Engineer: The target is a DUF2188 domain-containing protein from Enterobacterales, possibly just one domain of it: MQNTNLEYRVGDIPLSGRLYAGFVRKDSGKWEGTARDVTDQALAAVGQKLVREGRHRLIPLPDGRMLRLSAEMTDPDVTEGADAQH

The starting design is a minibinder of 92 residues: SSRREQEERLLRKMKEVFNEYAEKLSLSPEQVASLVSQIFNILVAYPNNEGINKAFKILKALAKKITPEQEQAFFHFLELLQDPVDEFIAAQ

This is the structural model for those sequences.
């Protein structure tokens, strides 16, 4: 049965460092039921889409600001783990 | 409210969330006290996104120990823990 007080949402929980997909109550903003960690799947899909299209997206935020989202291909950064002893 | 009152409220609410989930997450009283202290001290020193990122790194170590049976409880624990942290940061 349809529950009009719930909305399926992808959301960030900063203390978790992850993105979740699941149902959220419209009146409280609280998650209800089981949420799935979709971080790697969502980031890969969005990143590949943006690179393929060669475009960025402008996402309006609730406070009126605009968020620019872009992606680019790059090589792994192999210099960050360089020999610390030298 | 004063900065001291805001800190006391943060600490109290953090303890409440940790204590509510300690059994479900297999946390001993010593582990709870250690985690609360570390995260609280970070947020007092860095009441901003830097503090959240530092707290996340501490919680990431806990996340590595979470079993599949504990995943739902851990998610709700983090959701509830986020609230007092956001409140404290917003008050600064």
């Amino acid at each position: 049965m349809q529950n009009t007080n719930l909305e399926y949402r992808v959301g960030d929980i900063p203390l978790s460092g992850r993105l979740y997909a699941g149902f959220v109550r419209k009146d409280s903003g609280k998650w209800e039921g089981t949420a799935r960690d979709v971080t790697d799947q969502a980031l890969a899909a969005v990143g590949q889409k943006l690179v393929r299209e060669g475009r960025h997206r402008l996402i309006p935020l609730p406070d009126g600001r605009m968020l620019r989202l872009s992606a680019e291909m790059t090589d792994p950064d192999v210099t960050e783990g360089a020999d610390a002893q030298h | 409210s004063s900065r001291r009152e805001q800190e006391e409220r943060l600490l109290r609410k953090m303890k409440e969330v940790f204590n509510e989930y300690a059994e479900k997450l297999s946390l001993s009283p010593e582990q709870v006290a250690s985690l609360v202290s570390q995260i609280f001290n970070i947020l007092v020193a860095y009441p901003n996104n830097e503090g959240i990122n530092k707290a996340f790194k501490i919680l990431k170590a806990l996340a590595k120990k979470i079993t599949p049976e504990q995943e739902q409880a851990f998610f709700h624990f983090l959701e509830l823990l986020q609230d007092p942290v956001d409140e404290f940061i917003a008050a600064q």

Where do they meet?

Analyst: The site includes the target's helical Pro14, Leu15 and Ser16, strand residues Ile13 and Tyr20, and a loop carrying Lys30, Trp31 and Ala35. Binder helix 3 brings Ile52, Phe56 and Leu59 to the helical patch, while helix 4 reaches across all three parts. Every structure here is computed, and each change in binding is a model's estimate of the interface, with no measurement behind it.

Engineer: What does glutamate 79 to leucine do in binder helix 4?

Analyst: It comes out about level in the prediction and is not kept. Glu79 lies against target Trp31 and hydrogen bonds to its backbone. Leucine loses that bond but touches target Ile13 as well as Trp31, and binder Gln72 gains a bond to the backbone of target Ala35. The gains may offset the loss.

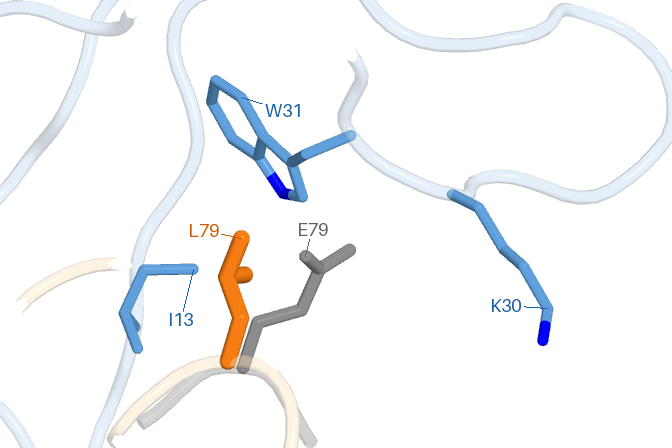
Glutamate 79 to leucine, with the old side chain in gray, the new one in orange, and target Ile13, Lys30 and Trp31 in blue. Here and below, any dashes link polar atoms that lie close in one sampled model; the text follows the consensus of the predictions, so the two can differ.

Engineer: And glutamine 82 to isoleucine, on the same helix?

Analyst: That design underperforms the start by a wide margin in silico. Gln82 rests on target Pro14 and Leu15 and hydrogen bonds to the Leu15 backbone. Isoleucine's side chain cannot make that bond, a plausible cause, although the variant has no reliable placement to inspect.

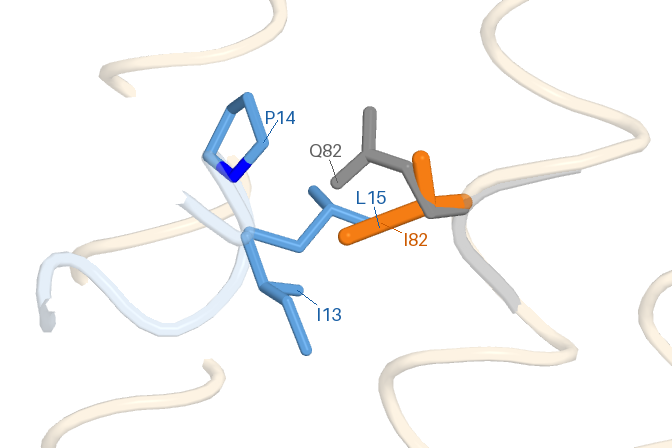
Glutamine 82 to isoleucine, laid onto the earlier pose beside target Ile13, Pro14 and Leu15.

Engineer: How does phenylalanine 75 to tyrosine fare?

Analyst: It is predicted to destabilize the complex severely. Phe75, in helix 4, sits among target Ile13, Tyr20, Trp31 and Ala35. Tyrosine adds only a hydroxyl, yet the model can no longer dock the binder with confidence. This largely nonpolar pocket may offer the hydroxyl neither room nor a partner.

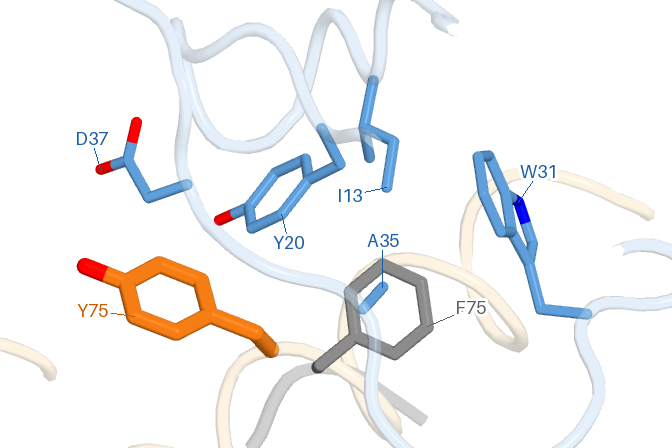
Phenylalanine 75 to tyrosine, with target Ile13, Tyr20, Trp31 and Ala35.

Engineer: What about leucine 78 to tyrosine?

Analyst: The prediction puts it far behind the start. Leu78, also in helix 4, leans on target Ser16, whereas the variant's contacts are too uncertain to describe. A long, rigid ring may not fit so close to the target's helical patch.

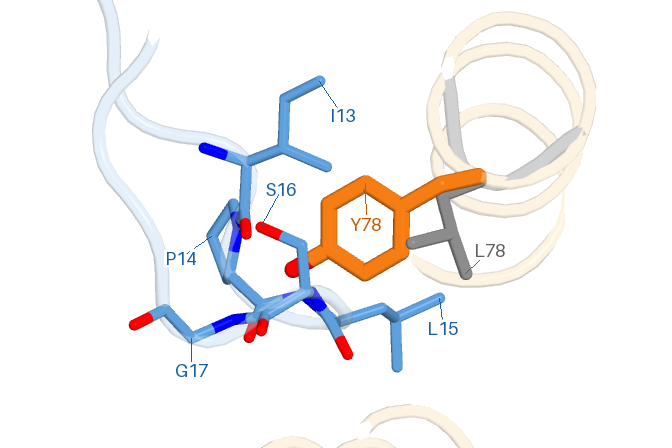
Leucine 78 to tyrosine, overlaid on the earlier pose near target Leu15, Ser16 and Gly17.

Engineer: Suppose the edit is phenylalanine 75 to glutamine.

Analyst: The design underperforms heavily in silico, with no dependable binding arrangement. A flexible polar amide replaces the ring that lies against target Tyr20 and Trp31. Together with the tyrosine result, this suggests that the pocket prefers a wholly nonpolar side chain.

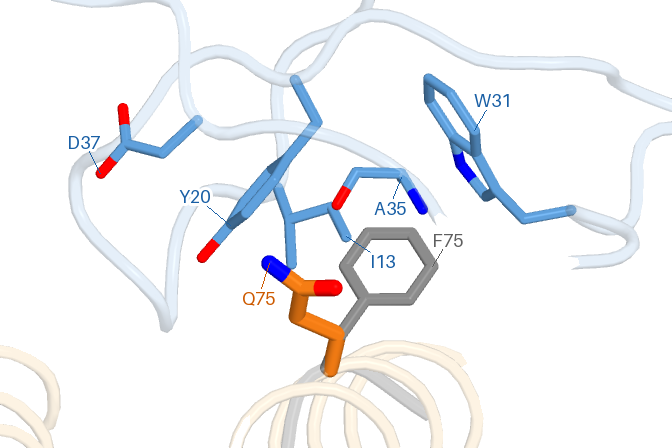
Phenylalanine 75 to glutamine, placed on the earlier pose among target Ile13, Tyr20, Trp31 and Ala35.

Engineer: What happens with glutamine 82 to tryptophan?

Analyst: A large destabilization is predicted, and the binder's placement becomes uncertain. The bulky indole probably cannot reproduce glutamine's bond to the backbone of target Leu15 while fitting beside Pro14. Nonpolar neighbors do not necessarily call for a hydrophobic side chain.

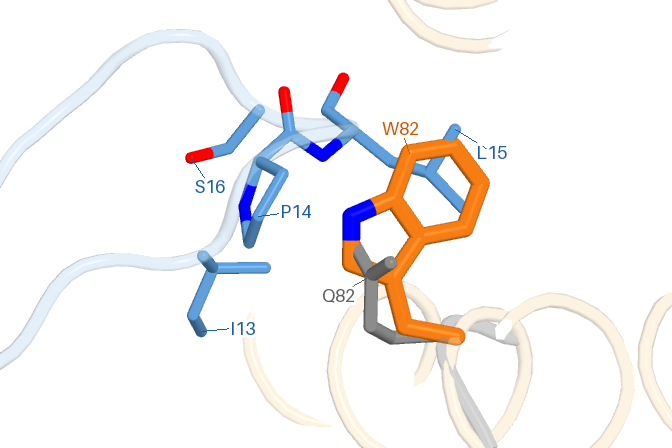
Glutamine 82 to tryptophan, superimposed on the earlier pose with target Ile13 through Ser16.

Engineer: And glutamine 72 to valine, earlier in helix 4?

Analyst: The prediction hardly moves, so the start remains the best design so far. Gln72 only grazes target Gly33 and Thr34. Valine settles against Thr34, but that small contact with the loop apparently adds little.

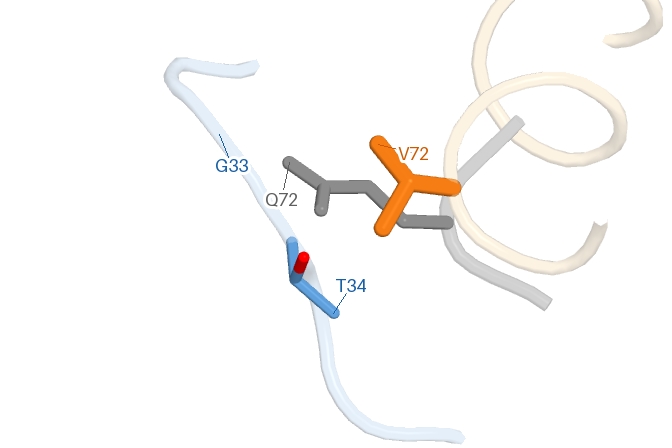
Glutamine 72 to valine, beside target Gly33 and Thr34.

Engineer: What if one design combines leucine 59 to lysine, phenylalanine 75 to tyrosine and leucine 81 to isoleucine?

Analyst: It comes out far behind in the prediction, without a trustworthy pose. Both original leucines touch target Leu15, so the edits would put a charge and a differently branched side chain next to it. Tyr75 is already very damaging alone, however, so the effects of the other two cannot be separated.

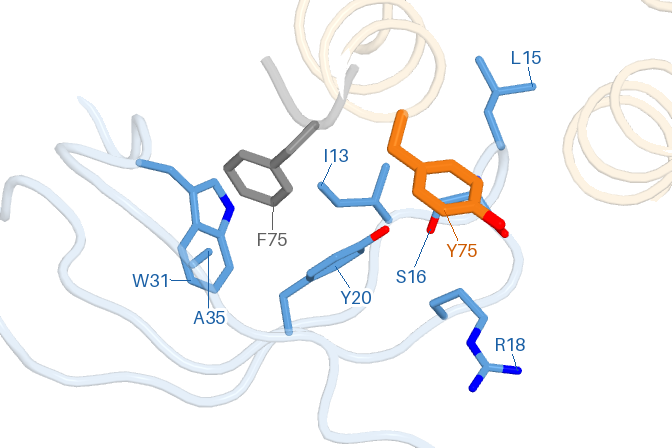
Phenylalanine 75 to tyrosine from the combined design, laid onto the earlier pose with target Ile13, Tyr20, Trp31 and Ala35.

Engineer: How about leucine 80 to aspartate, in helix 4?

Analyst: This outperforms the start in silico and becomes the best design so far. Leu80 has no consistent partner on the target, whereas Asp80 forms a salt bridge with target Lys30, which also pairs with binder Asp83. Binder His76 gains a hydrogen bond to the backbone of target Gly33 as well. The added charge pairing plausibly steadies helix 4 along the loop.

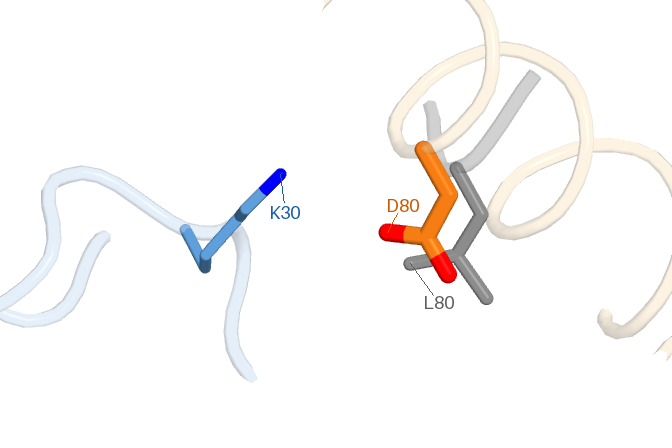
Leucine 80 to aspartate, with target Lys30.

Engineer: With Asp80 carried forward, what does leucine 59 to tyrosine do?

Analyst: It is predicted to destabilize the complex greatly. Leu59, in helix 3, makes a hydrophobic contact with target Leu15, and the variant yields no convincing pose. The ring and its hydroxyl may be too bulky or too polar for that spot.

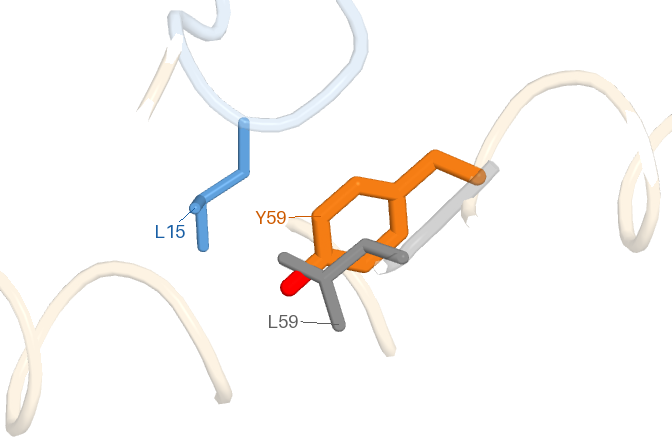
Leucine 59 to tyrosine, beside target Leu15.

Engineer: And histidine 76 to leucine?

Analyst: That underperforms the best design so far in silico. From helix 4, His76 touches target Trp31 and bonds to the Gly33 backbone, while leucine holds no lasting contact. Histidine seems to suit this loop because it offers both a flat ring and hydrogen-bonding nitrogens.

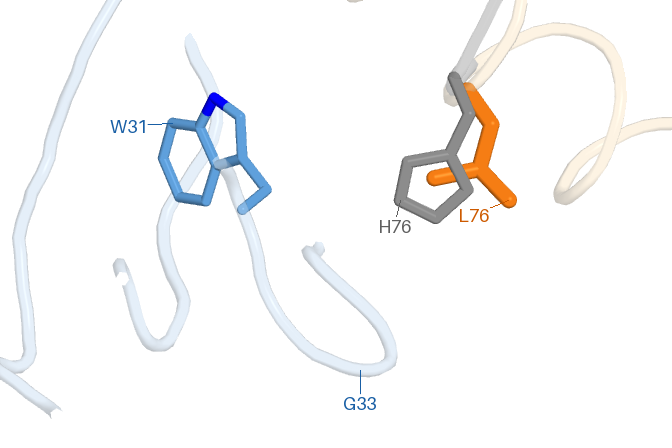
Histidine 76 to leucine, with target Trp31 and Gly33.

Engineer: Where does leucine 59 to methionine land?

Analyst: About even in the prediction, so leucine stays. Methionine only brushes target Leu15, where leucine makes firmer contact. Being flexible and nonpolar, it can presumably adapt to a space that tyrosine cannot.

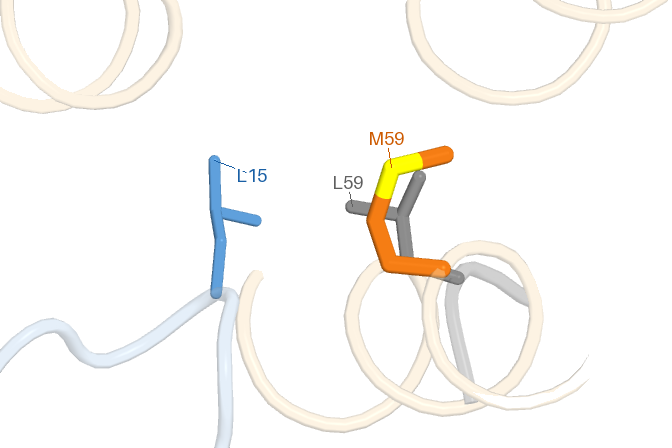
Leucine 59 to methionine, beside target Leu15.

Engineer: Take leucine 59 to phenylalanine, glutamate 79 to leucine and glutamine 82 to phenylalanine together.

Analyst: The design falls far behind in the prediction and cannot be placed reliably. It puts a ring at position 59 and removes the side chains that bond to the backbones of target Trp31 and Leu15. Losing Gln82 is a likely cause, given the single edits there, but this combination does not isolate it.

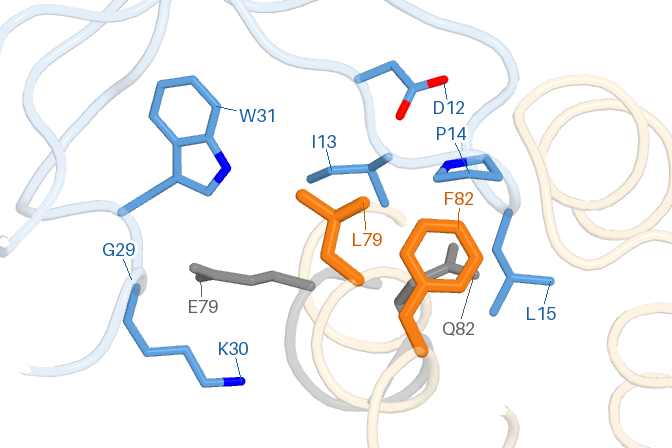
Glutamate 79 to leucine and glutamine 82 to phenylalanine, overlaid on the earlier pose near target Pro14, Leu15, Lys30 and Trp31.

Engineer: What does phenylalanine 56 to alanine do in helix 3?

Analyst: It comes out ahead in the prediction, and Ala56 joins Asp80 in the best design so far. Phe56 spreads over target Leu15, Ser16 and Gly17, while alanine reaches only Leu15. The contacts alone do not explain the gain. Perhaps the large ring crowds the patch and a methyl group lets it sit more comfortably.

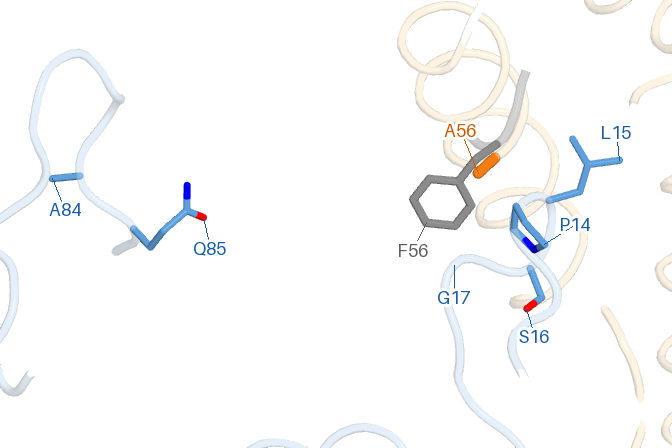
Phenylalanine 56 to alanine, with target Pro14, Leu15, Ser16 and Gly17.

Engineer: And glutamine 72 to arginine, histidine 76 to aspartate and glutamate 79 to methionine, all at once?

Analyst: Together they are predicted to destabilize the complex, so none is kept. Arg72 bonds to the backbone of target Gly33, but Asp76 loses histidine's hold on Gly33 and Trp31. Met79 touches target Ile13 and Trp31 without glutamate's backbone bond. Binder Asp80 and Asp83 also lose their salt bridges to target Lys30, so a looser grip on the loop may be responsible.

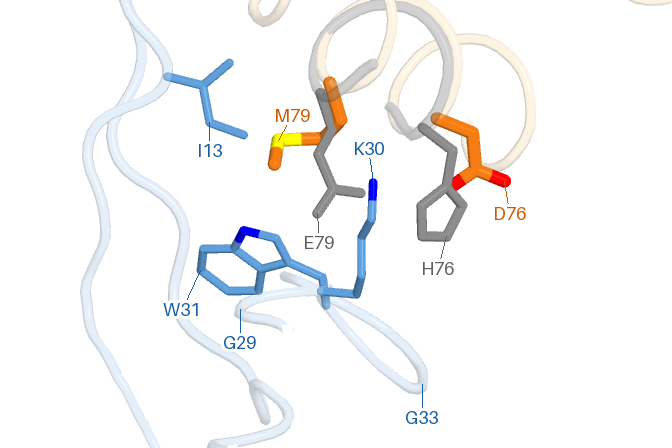
Glutamate 79 to methionine and histidine 76 to aspartate, with target Ile13, Lys30, Trp31 and Gly33.

Engineer: What about isoleucine 52 to valine, glutamate 79 to alanine and aspartate 83 to phenylalanine?

Analyst: This design outperforms the best design so far by a wide margin in silico, and all three edits carry forward. Val52 keeps the contact with target Pro14. Ala79 still touches target Trp31, though it gives up the backbone bond and the Lys30 contact. Phe83 trades a salt bridge for packing against target Gly29 and Lys30. Elsewhere, binder Gln72 now meets target Thr34 and bonds to the Ala35 backbone, and binder His76 reaches target Glu32.

An aromatic ring can lie against glycine and the carbon chain of lysine, and a smaller residue at 79 may let the loop settle closer. Both are inferences, and no single edit can take the credit.

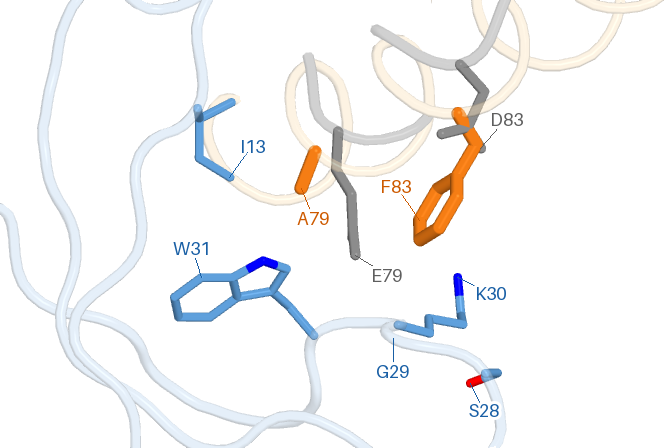
Glutamate 79 to alanine and aspartate 83 to phenylalanine, with target Gly29, Lys30 and Trp31.

Engineer: From there, what does phenylalanine 83 to leucine change?

Analyst: Very little in the prediction, and Phe83 stays. Leucine just skims target Ser28, Gly29 and Lys30, so the ring's fuller contact appears not to be essential.

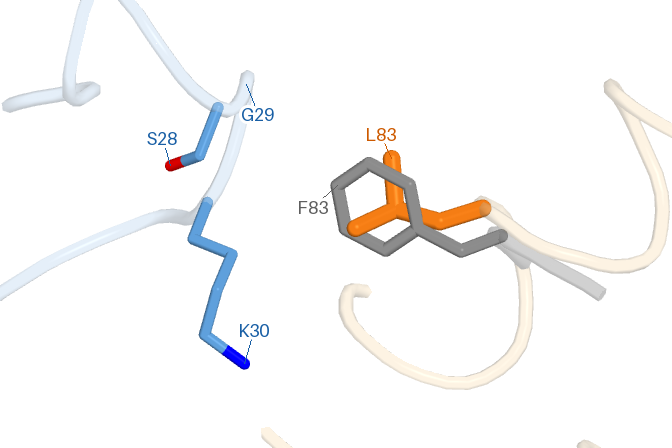
Phenylalanine 83 to leucine, near target Ser28, Gly29 and Lys30.

Engineer: How do phenylalanine 75 to tryptophan, glutamine 82 to asparagine and phenylalanine 83 to histidine fare together?

Analyst: They underperform sharply in silico. Trp75 occupies the same pocket and also touches target Ile13, Asn82 retains the bond to target Leu15, and His83 meets target Lys30 but no longer Gly29. Binder His76 and Ala79, however, both lose contact with target Trp31. The larger ring at 75 may wedge that residue away from helix 4, although the other edits could contribute.

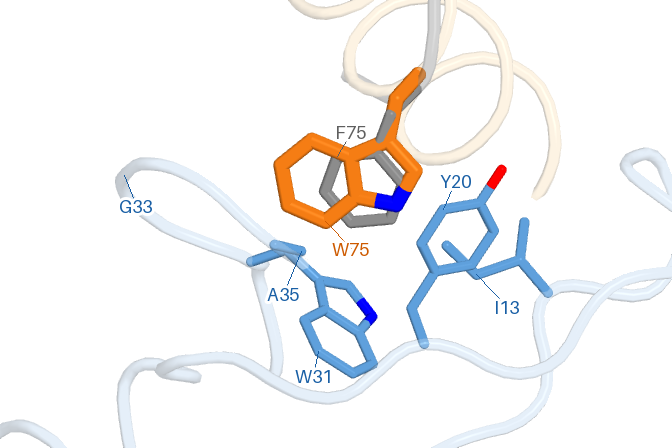
Phenylalanine 75 to tryptophan, among target Ile13, Tyr20, Trp31 and Ala35.

Engineer: And leucine 78 to asparagine?

Analyst: It is roughly a tie in the prediction, so Leu78 remains. Asparagine rests on target Ser16 as leucine does. Set beside the tyrosine result, this suggests that size matters more than polarity next to that serine.

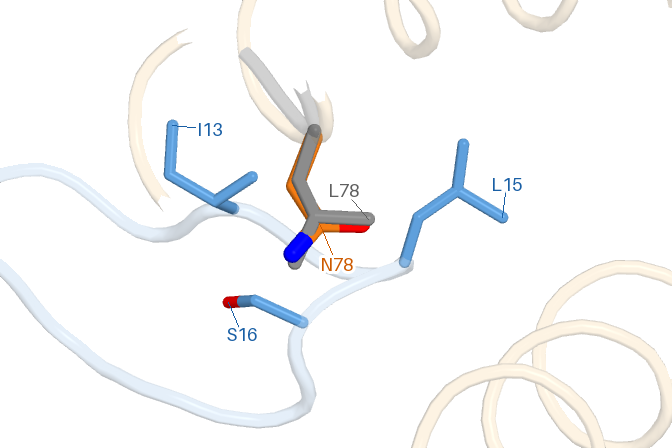
Leucine 78 to asparagine, with target Ile13, Leu15 and Ser16.

Engineer: Which design is best overall?

Analyst: The one carrying isoleucine 52 to valine, phenylalanine 56 to alanine, glutamate 79 to alanine, leucine 80 to aspartate and aspartate 83 to phenylalanine. It comes out far ahead of the start in the prediction, with a confidently modelled interface.

Its sequence is: SSRREQEERLLRKMKEVFNEYAEKLSLSPEQVASLVSQIFNILVAYPNNEGVNKAAKILKALAKKITPEQEQAFFHFLADLQFPVDEFIAAQ

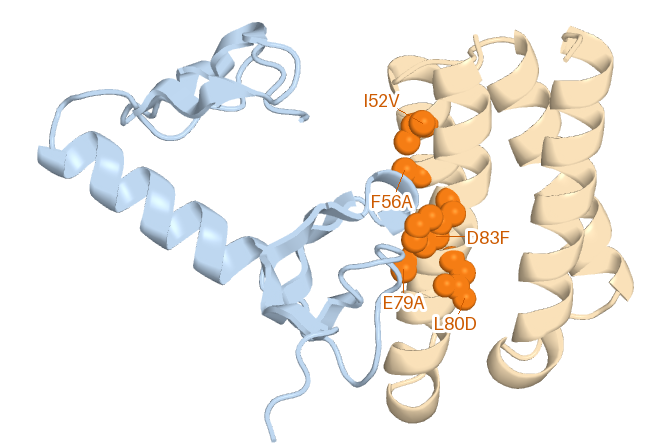
The whole final complex, with the target in pale blue, the binder in pale orange and side chains that differ from the start as orange spheres.

Engineer: So what does this target want from a binder?

Analyst: The predictions favor two anchors on helix 4: the nonpolar ring of Phe75 against target Tyr20, Trp31 and Ala35, and the amide of Gln82 bonded to the backbone of target Leu15. Along the target's loop they favor polar partners, with binder His76 bonding to Gly33 and binder Asp80 pairing with Lys30. A small Ala79 and a nonpolar residue at 83 do well, though their benefit is seen only as a set with Val52.

Around target Pro14 and Leu15, the favored design uses modest aliphatic side chains: Val52, Ala56, Leu59 and Leu81. Methionine is tolerated at 59, and asparagine at 78. The predictions argue against phenylalanine at 56, tyrosine at 59 or 78, polar groups at 75, and hydrophobic replacements for the hydrogen-bonding side chains at 76 and 82.